# Designing a minibinder against a carbohydrate-binding protein from Bacilli

The target is a carbohydrate-binding protein from Bacilli, or possibly one domain of it. The site lies almost entirely in loops, which mix aromatic rings and prolines with polar and charged side chains.

Target sequence: MQIELSIINQENEVVMCSSGVDEAVLATKKYAFQAGDKFKVVTAEKQLVYVQLDNALGSSLVYLSKGEWVYEIPTTEKLREAYPPAAFLDEKHYFFVRKAFAEEQTSYRNWALNPHDQKDVANVYPHAYANVETRNDATFFARNAIDGILANRDHGSYPYQSWGINQQKDAEITIDFGREVELDKLGLVLRADFPHDSYWKQVTIAFSDGSEEIFTTSDAIATQYFTFSPRTVTTATLKQLIKAEDESPFPALTQIELFGYQKL

The binder has 84 residues and meets these loops with its third and fourth helices.

Starting binder sequence: SPFNLDDSAELDEEEAEEMIDYLNELAAEFGLDIDFTLDELADPYVLQDFYYAHNKAAHAAGDDELAEEIKIMFKRLRRFLARR

The two are predicted to dock like this:
Amino acid sequence: MQIELSIINQENEVVMCSSGVDEAVLATKKYAFQAGDKFKVVTAEKQLVYVQLDNALGSSLVYLSKGEWVYEIPTTEKLREAYPPAAFLDEKHYFFVRKAFAEEQTSYRNWALNPHDQKDVANVYPHAYANVETRNDATFFARNAIDGILANRDHGSYPYQSWGINQQKDAEITIDFGREVELDKLGLVLRADFPHDSYWKQVTIAFSDGSEEIFTTSDAIATQYFTFSPRTVTTATLKQLIKAEDESPFPALTQIELFGYQKL
Amino acid sequence: SPFNLDDSAELDEEEAEEMIDYLNELAAEFGLDIDFTLDELADPYVLQDFYYAHNKAAHAAGDDELAEEIKIMFKRLRRFLARR
């Protein structure tokens, strides 16, 4: 499979590019990212790829339903607060994409995990979106709930970013897998820091097949795990978030994990 | 800090106003252009932003002990404001 990688600028002009069969590398010693710069990845449609867009980011498996991915490089201070401080910094960069191995496509794993997810991305999965994100602030975006960062004992910028619900009673976050997955386990990490030290005592997870599960949840700092009968779905939505009655007005979600198998 | 560092200790209104005055003075010492009244801080979003500004400034100064003391003061204020 041909893979094409490029850095494109605000005007969509190619700054540099690389290509390869089943893998591609783009590297430079002398380029500072500018406002409006993007990564572009081109593959065949319906491909699972292993990616790392910067050494400071976690690597991950990403599904490209349409074989095209445009990644908006965060260059403003506000956006960068949700990213490792070293990400996309300075002039030396290394960017790697390869076709997923058969073992990576067929293993039991957290299929919600995507450190490379971004607000408003299309055709790139898994993708998290929500009906609320506190003050539209990057440290409260839905994507933060699937970035693989479990740190929850302090607040603010990286590594403590989360999904914030702005006290909204009907808050929902949806994980779109972009294809069928068979799931049987939910993981939740709640924030445990002042002033986000409230929790939900009950949550509902709803699936694209119309099924739902209701779980009693606690103020545990560590990941809480819940098993359920396997089901094949394309989306999962966390909703009906019942807040504990305490002085803390701002429960928030550090991570949601959804385990199972890809449906090949 | 001139305040009790037990985060379970209650405040009365006079103590809460003294604590807010201290935090406003501390913000000025950090060069933060913020100053809030007790009535303004009754809004949990205003209280949260006031806390974040102090916490960020204390960590930028490398003063982890002050950052912890600030957290305790804000926990006590939150409890007072929630019951007001």
């Amino acid at each position: 499979m041909q893979i094409e990688l490029s850095i494109i600028n605000q005007e969509n002009e190619v700054v540099m590019c690389s290509s390869g069969v089943d893998e591609a590398v783009l590297a430079t010693k002398k380029y500072a990212f500018q406002a409006g710069d993007k990564f572009k990845v081109v593959t065949a449609e319906k491909q699972l790829v292993y990616v790392q867009l910067d050494n400071a980011l976690g690597s991950s498996l990403v599904y490209l339903s349409k074989g095209e991915w445009v990644y908006e490089i965060p260059t403003t201070e506000k956006l960068r607060e949700a990213y490792p401080p070293a990400a996309f910094l300075d002039e030396k960069h290394y960017f790697f994409v390869r076709k997923a191995f058969a073992e990576e496509q067929t293993s039991y794993r957290n299929w919600a995990l995507n450190p490379h997810d971004q607000k408003d991305v299309a055709n790139v999965y898994p993708h998290a979106y929500a009906n609320v994100e506190t003050r539209n602030d990057a440290t409260f975006f839905a994507r933060n709930a699937i970035d693989g960062i479990l740190a929850n004992r302090d607040h603010g910028s990286y590594p403590y970013q989360s999904w914030g619900i702005n006290q909204q009673k009907d808050a929902e976050i949806t994980i779109d897998f972009g294809r069928e997955v068979e799931l049987d386990k939910l993981g939740l990490v709640l924030r445990a820091d002042f002033p986000h030290d409230s929790y939900w005592k009950q949550v509902t997870i709803a699936f694209s097949d119309g099924s739902e599960e209701i779980f009693t949840t606690s103020d545990a700092i560590a990941t809480q795990y819940f098993t359920f009968s396997p089901r094949t779905v394309t989306t999962a939505t966390l909703k009906q978030l019942i807040k504990a009655e305490d002085e803390s007005p701002f429960p928030a979600l550090t991570q949601i994990e959804l385990f199972g198998y890809q449906k090949l | 800090s001139p305040f009790n560092l037990d985060d379970s200790a209650e405040l009365d209104e006079e103590e809460a106003e003294e604590m807010i005055d201290y935090l406003n003075e501390l913000a000025a010492e950090f060069g933060l252009d913020i100053d809030f009244t007790l009535d303004e801080l009754a809004d949990p979003y205003v209280l949260q932003d006031f806390y974040y500004a102090h916490n960020k400034a204390a960590h930028a100064a490398g003063d982890d002990e002050l950052a912890e003391e600030i957290k305790i003061m804000f926990k006590r204020l939150r409890r007072f404001l929630a019951r007001r």

Nobody has measured binding here; all structures and outcomes are computed predictions. Each trial makes one substitution in the working design, the best binder so far, and is judged against it.

## The middle of helix 3

Problem. If you try p.Tyr51Leu in the binder, what outcome for binding do you anticipate?

Solution. A predicted decline. Binder Tyr51 rests against target His155, Phe194 and Pro195, whereas the leucine variant cannot be placed reliably on the target. A broad aromatic face probably suits these rings better than a smaller, branched side chain. Tyr51 stays.

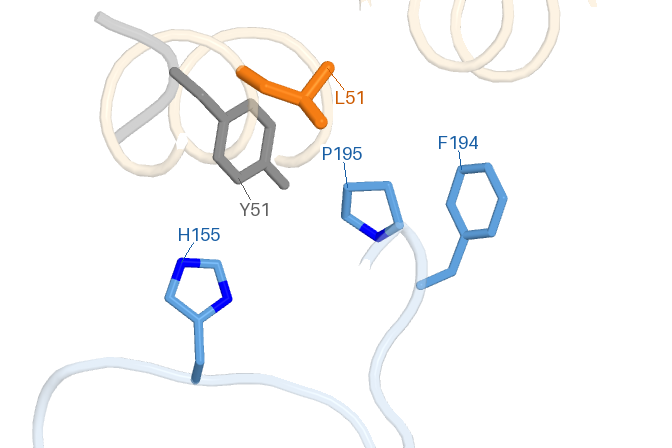
The p.Tyr51Leu substitution, with the old side chain in gray, the new one in orange, and target His155, Phe194 and Pro195 in blue. These views use one predicted model apiece and draw its polar contacts as dashes; only those that persist from model to model count as bonds in the text.

Problem. How would p.Tyr52Thr change the interaction with the target?

Solution. It is predicted to strengthen it. Binder Tyr52 lies against target His155 and Pro195 and hydrogen-bonds to His196. Threonine gives up Pro195 and His196, but keeps touching His155 and adds a hydrogen bond to it. A compact polar group may fit beside this histidine more comfortably than a bulky ring. Thr52 enters the working design.

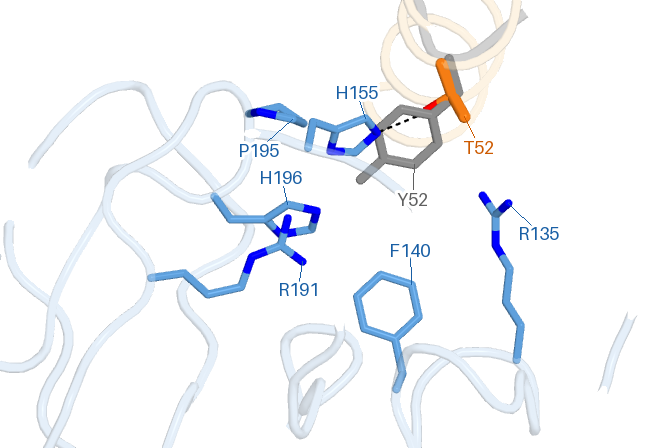
The p.Tyr52Thr substitution among target Arg135, Phe140, His155, Arg191, Pro195 and His196.

## Polar contacts along both helices

Problem. How would you characterise the impact of p.Arg78Glu, in helix 4, on the bound state?

Solution. The modelled bound state is destabilised. Binder Arg78 forms a salt bridge with target Asp197, hydrogen-bonds to Ser248, and lies along Phe194, Glu247 and Ser248. Glutamate retains only the packing against Phe194 and Ser248, although binder Ala82 gains contact with target Glu247. The lost polar bonds, and a negative charge among acidic neighbours, are plausible costs. Arg78 is kept.

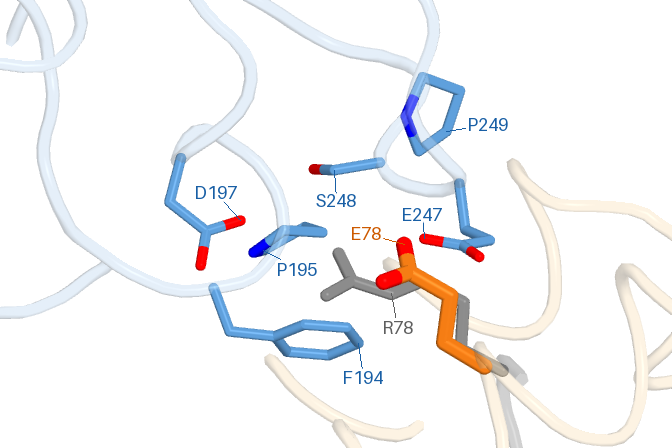
The p.Arg78Glu substitution near target Phe194, Asp197, Glu247 and Ser248.

Problem. Would the p.Tyr45Asp variant, altered in helix 3, be a stronger or a weaker candidate for binding?

Solution. Weaker, the prediction suggests. Binder Tyr45 fits against target Arg135, Asn166 and Phe250, and hydrogen-bonds to Gln167 and to both the side chain and backbone of Asn166. Aspartate only grazes Asn166, Gln167 and Phe250, and binder Arg78 loses its hydrogen bond to target Ser248. Aspartate seems too short to fill this space, and tyrosine remains.

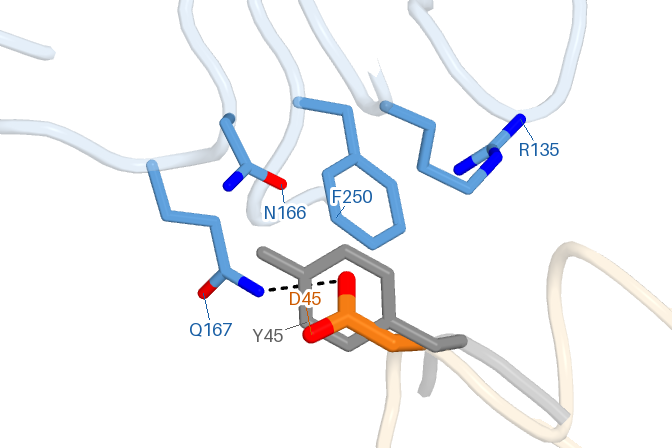
The p.Tyr45Asp substitution beside target Arg135, Asn166, Gln167 and Phe250.

Problem. What outcome for binding do you anticipate from p.Thr52Asp in helix 3?

Solution. A computed decline. Like threonine, aspartate touches and hydrogen-bonds to target His155, and it adds a salt bridge with target Arg135. However, binder Gln48 loses contact with target Pro195. That loss, or the cost of stripping water from a carboxylate, may outweigh the new ion pair. The working design keeps Thr52.

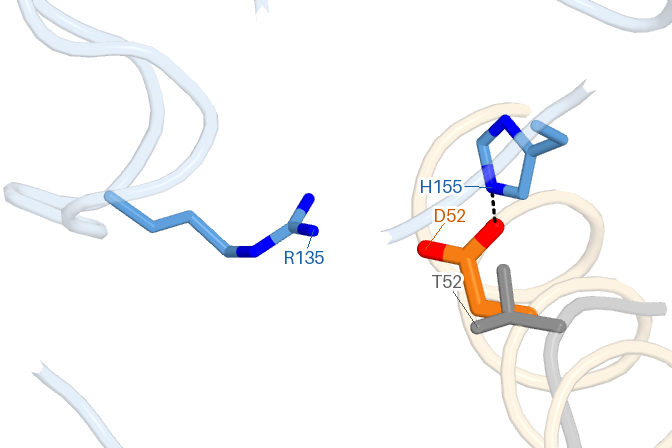
The p.Thr52Asp substitution with target Arg135 and His155.

Problem. How would p.Arg78Lys, in helix 4, change the interaction?

Solution. It is predicted to weaken it greatly. Arginine pairs with target Asp197 and hydrogen-bonds to Ser248, but the lysine variant has no dependable bound arrangement. Since both lysine and glutamate fall short, the reach and flat, hydrogen-bonding end of arginine probably matter beyond its charge. The contacts do not explain why lysine fares worse than glutamate. Binder Arg78 stays.

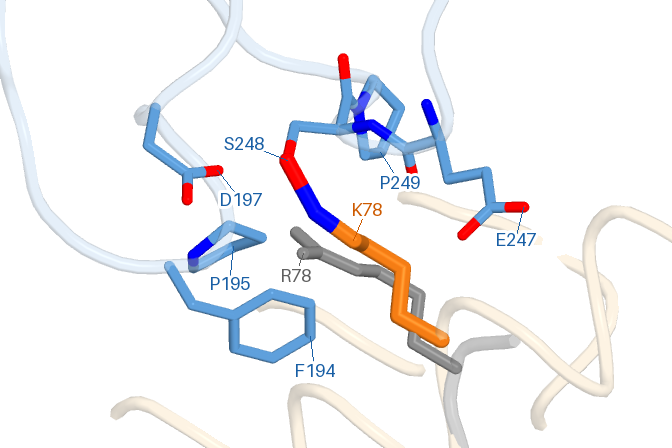
The p.Arg78Lys substitution near target Phe194, Asp197, Glu247 and Ser248.

Problem. What impact does p.Asp49Leu, in helix 3, have on the bound state?

Solution. The bound state is predicted to be destabilised. Binder Asp49 makes a salt bridge with target Arg135, which leucine can only lean against. Binder Gln48 gains a hydrogen bond to that arginine but leaves target Pro195, and binder Arg78 loses its hydrogen bond to target Ser248. Charge pairing appears more useful here than nonpolar contact, and Asp49 is retained.

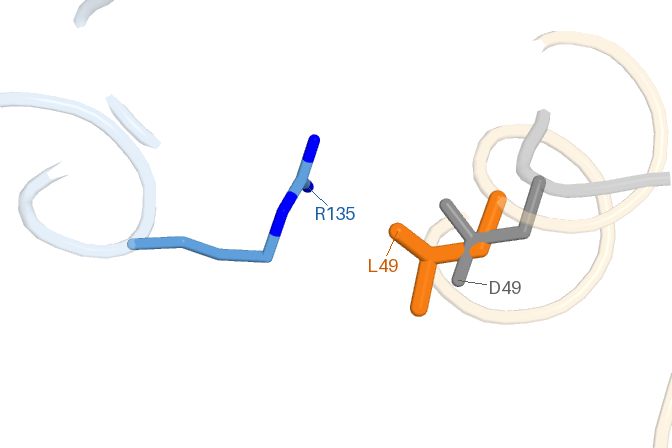
The p.Asp49Leu substitution beside target Arg135.

Problem. Would p.Arg79Trp, in helix 4, make a stronger or a weaker candidate?

Solution. Neither; it seems about equivalent in the prediction. The salt bridge from binder Arg79 to target Glu247 gives way to a tryptophan ring resting on the same glutamate. Either the bridge contributes little or the packing makes up for it. The working design keeps Arg79.

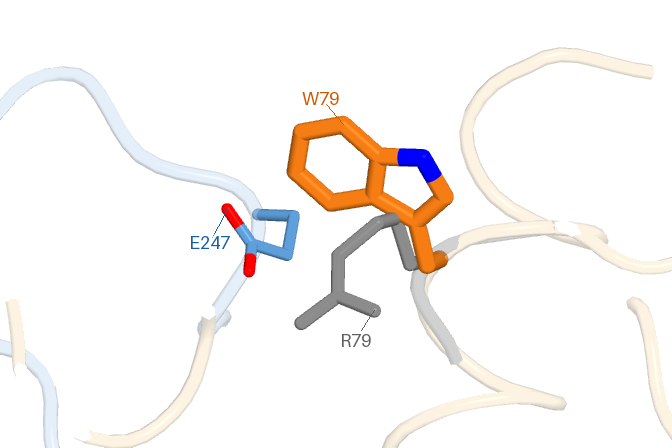
The p.Arg79Trp substitution beside target Glu247.

## The face of helix 3 against the target's rings

Problem. If you try p.Tyr45Phe, what outcome for binding do you anticipate?

Solution. A decline in predicted binding. Phenylalanine contacts target Asn166, Gln167 and Phe250, but lacks tyrosine's hydrogen bonds to Asn166 and Gln167 and its contact with Arg135. Binder Gln48 also slips away from target Pro195. The missing hydroxyl may matter directly, or through this looser packing. Tyr45 stays.

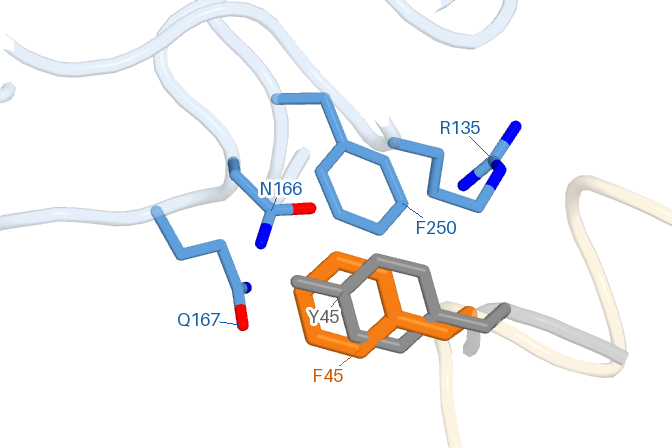
The p.Tyr45Phe substitution among target Arg135, Asn166, Gln167 and Phe250.

Problem. How would p.Tyr45Lys change the interaction with the target?

Solution. It is expected to weaken it. Of tyrosine's partners, lysine keeps only target Phe250, losing Arg135, Asn166 and Gln167. A flexible chain probably covers this surface less well than a ring, and its positive charge may sit poorly near target Arg135. Tyrosine is kept.

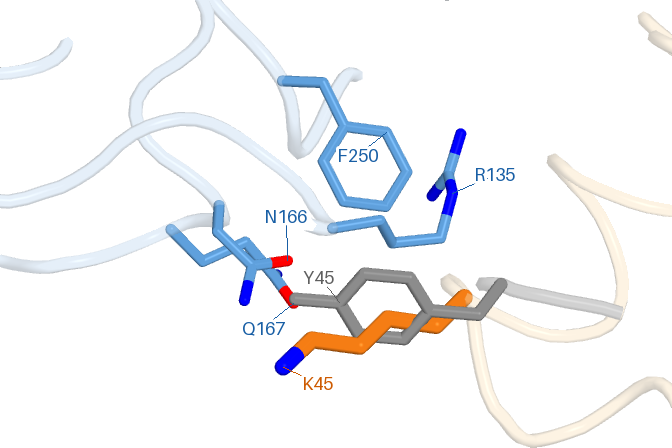
The p.Tyr45Lys substitution with target Arg135, Asn166, Gln167 and Phe250.

Problem. With Thr52 now in the binder, how would you characterise the impact of p.Tyr51Leu on the bound state?

Solution. The computed bound state is strongly destabilised. Binder Tyr51 still lies against target His155, Phe194 and Pro195, and leucine again leaves the binder without a trustworthy placement. The penalty is larger than before, perhaps because the binder no longer has a neighbouring ring at position 52 to share the packing. Tyr51 remains.

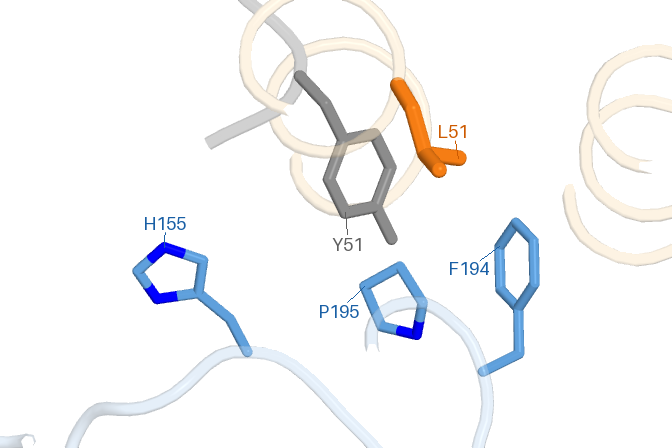
The p.Tyr51Leu substitution beside target His155, Phe194 and Pro195.

Problem. Would the p.Gln48Met variant be a stronger or a weaker candidate for binding?

Solution. Much stronger, according to the prediction. Binder Gln48 touches target Pro195 and Phe250; methionine keeps both and also reaches His155. A flexible, nonpolar side chain plausibly suits these rings better than an amide that needs hydrogen-bond partners. Binder Asn55 also gains a hydrogen bond to target Asp154, which may contribute. Met48 joins Thr52 in the working design.

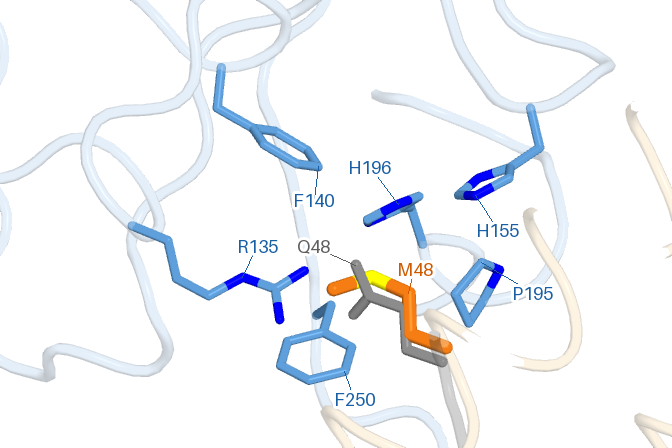
The p.Gln48Met substitution among target Arg135, Phe140, His155, Pro195, His196 and Phe250.

Problem. What outcome for binding do you anticipate from p.Tyr51Glu?

Solution. A steep predicted decline. Glutamate replaces the ring lying against target His155, Phe194 and Pro195, and no reliable complex emerges. As with leucine, the loss of aromatic packing is the likely cause, and a negative charge near target Asp154 could add to it. The working design retains Tyr51.

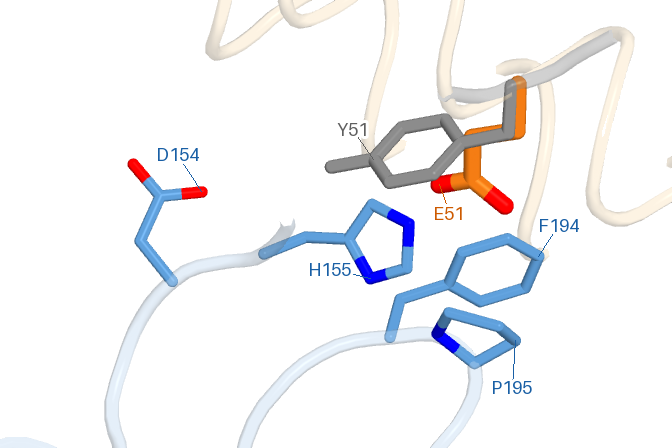
The p.Tyr51Glu variant laid onto the earlier design's pose, with target Asp154, His155, Phe194 and Pro195.

Problem. With Met48 now in the binder, how would p.Tyr45Phe change the interaction?

Solution. It is predicted to leave it much the same. Tyrosine's hydrogen bonds again disappear, but this time phenylalanine touches target Arg135 as well as Asn166, Gln167 and Phe250. Binder Met48 gains contact with target Phe140. Binder Tyr51 and Lys71 settle against target Asp154, while binder Asn55 and His59 lose their hydrogen bonds to it.

The added packing may offset the lost bonds, so the value of a hydroxyl seems to depend on its neighbours. With no clear gain, binder Tyr45 stays.

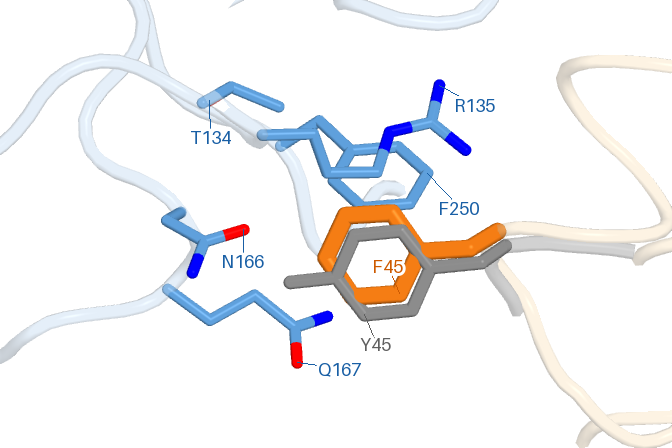
The p.Tyr45Phe substitution near target Thr134, Arg135, Asn166, Gln167 and Phe250.

## Helix 4 beside target Phe194 and Glu247

Problem. How would you characterise the impact of p.Phe74Tyr on the bound state?

Solution. The modelled bound state is destabilised. Either ring rests on target Phe194, so the local contacts do not explain the result. Farther away, binder Asn55 loses its hydrogen bond to target Asp154, which could mean that accommodating the hydroxyl shifts the binder. Phe74 is kept.

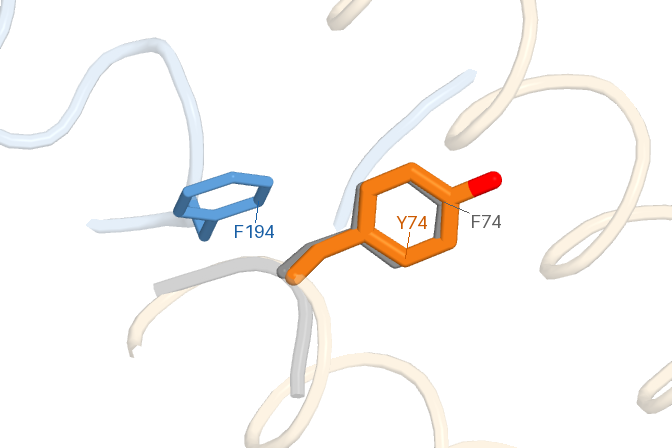
The p.Phe74Tyr substitution beside target Phe194.

Problem. Would the p.Ala82Val variant be a stronger or a weaker candidate?

Solution. Stronger, the prediction suggests. Alanine and valine both merely brush target Glu247, so direct contact offers little explanation. Binder Arg78, one helical turn away, gains a hydrogen bond to the backbone of target Pro195, and valine may help indirectly by adjusting how that arginine sits. Val82 enters the working design.

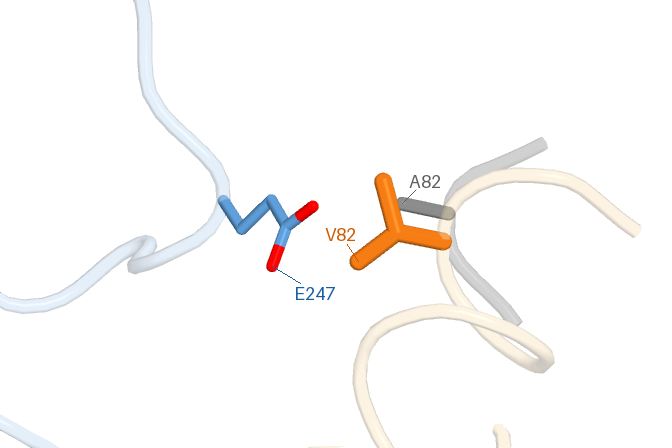
The p.Ala82Val substitution beside target Glu247.

## The whole interface

The best design carries p.Gln48Met, p.Tyr52Thr and p.Ala82Val. It is predicted to bind far better than the starting design, and its interface is modelled with confidence.

Final binder sequence: SPFNLDDSAELDEEEAEEMIDYLNELAAEFGLDIDFTLDELADPYVLMDFYTAHNKAAHAAGDDELAEEIKIMFKRLRRFLVRR

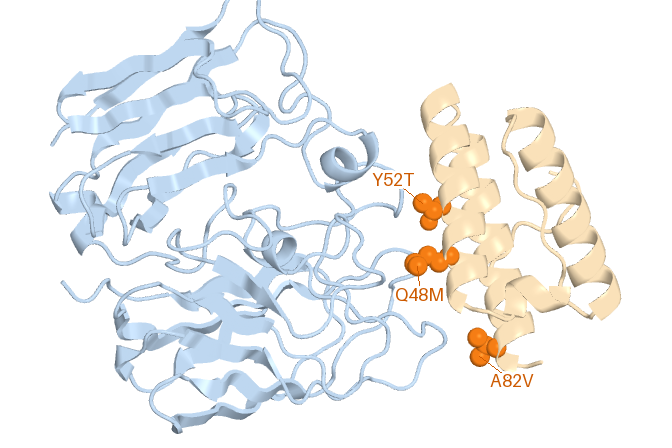
The final complex, with the target in pale blue, the binder in pale orange, and side chains that differ from the start as orange spheres.

On binder helix 3, the predictions favor tyrosine at position 51 against target Phe194 and Pro195, and nonpolar methionine at 48 against target Pro195 and Phe250. They favor small, uncharged threonine at 52 beside target His155, and aspartate at 49 to pair with target Arg135. Binder position 45 does best with an aromatic ring: tyrosine hydrogen-bonds to target Asn166 and Gln167, and phenylalanine matches it only in the design carrying Met48.

On binder helix 4, they favor phenylalanine at 74 against target Phe194, arginine at 78 to reach target Asp197, and valine over alanine at 82. Position 79 accepts either arginine or tryptophan beside target Glu247.

The predictions argue against removing the binder's rings at 45 and 51, placing tyrosine or aspartate at 52, trading the charge at 49 for leucine, adding a hydroxyl at 74, or replacing Arg78, even with a lysine of the same charge.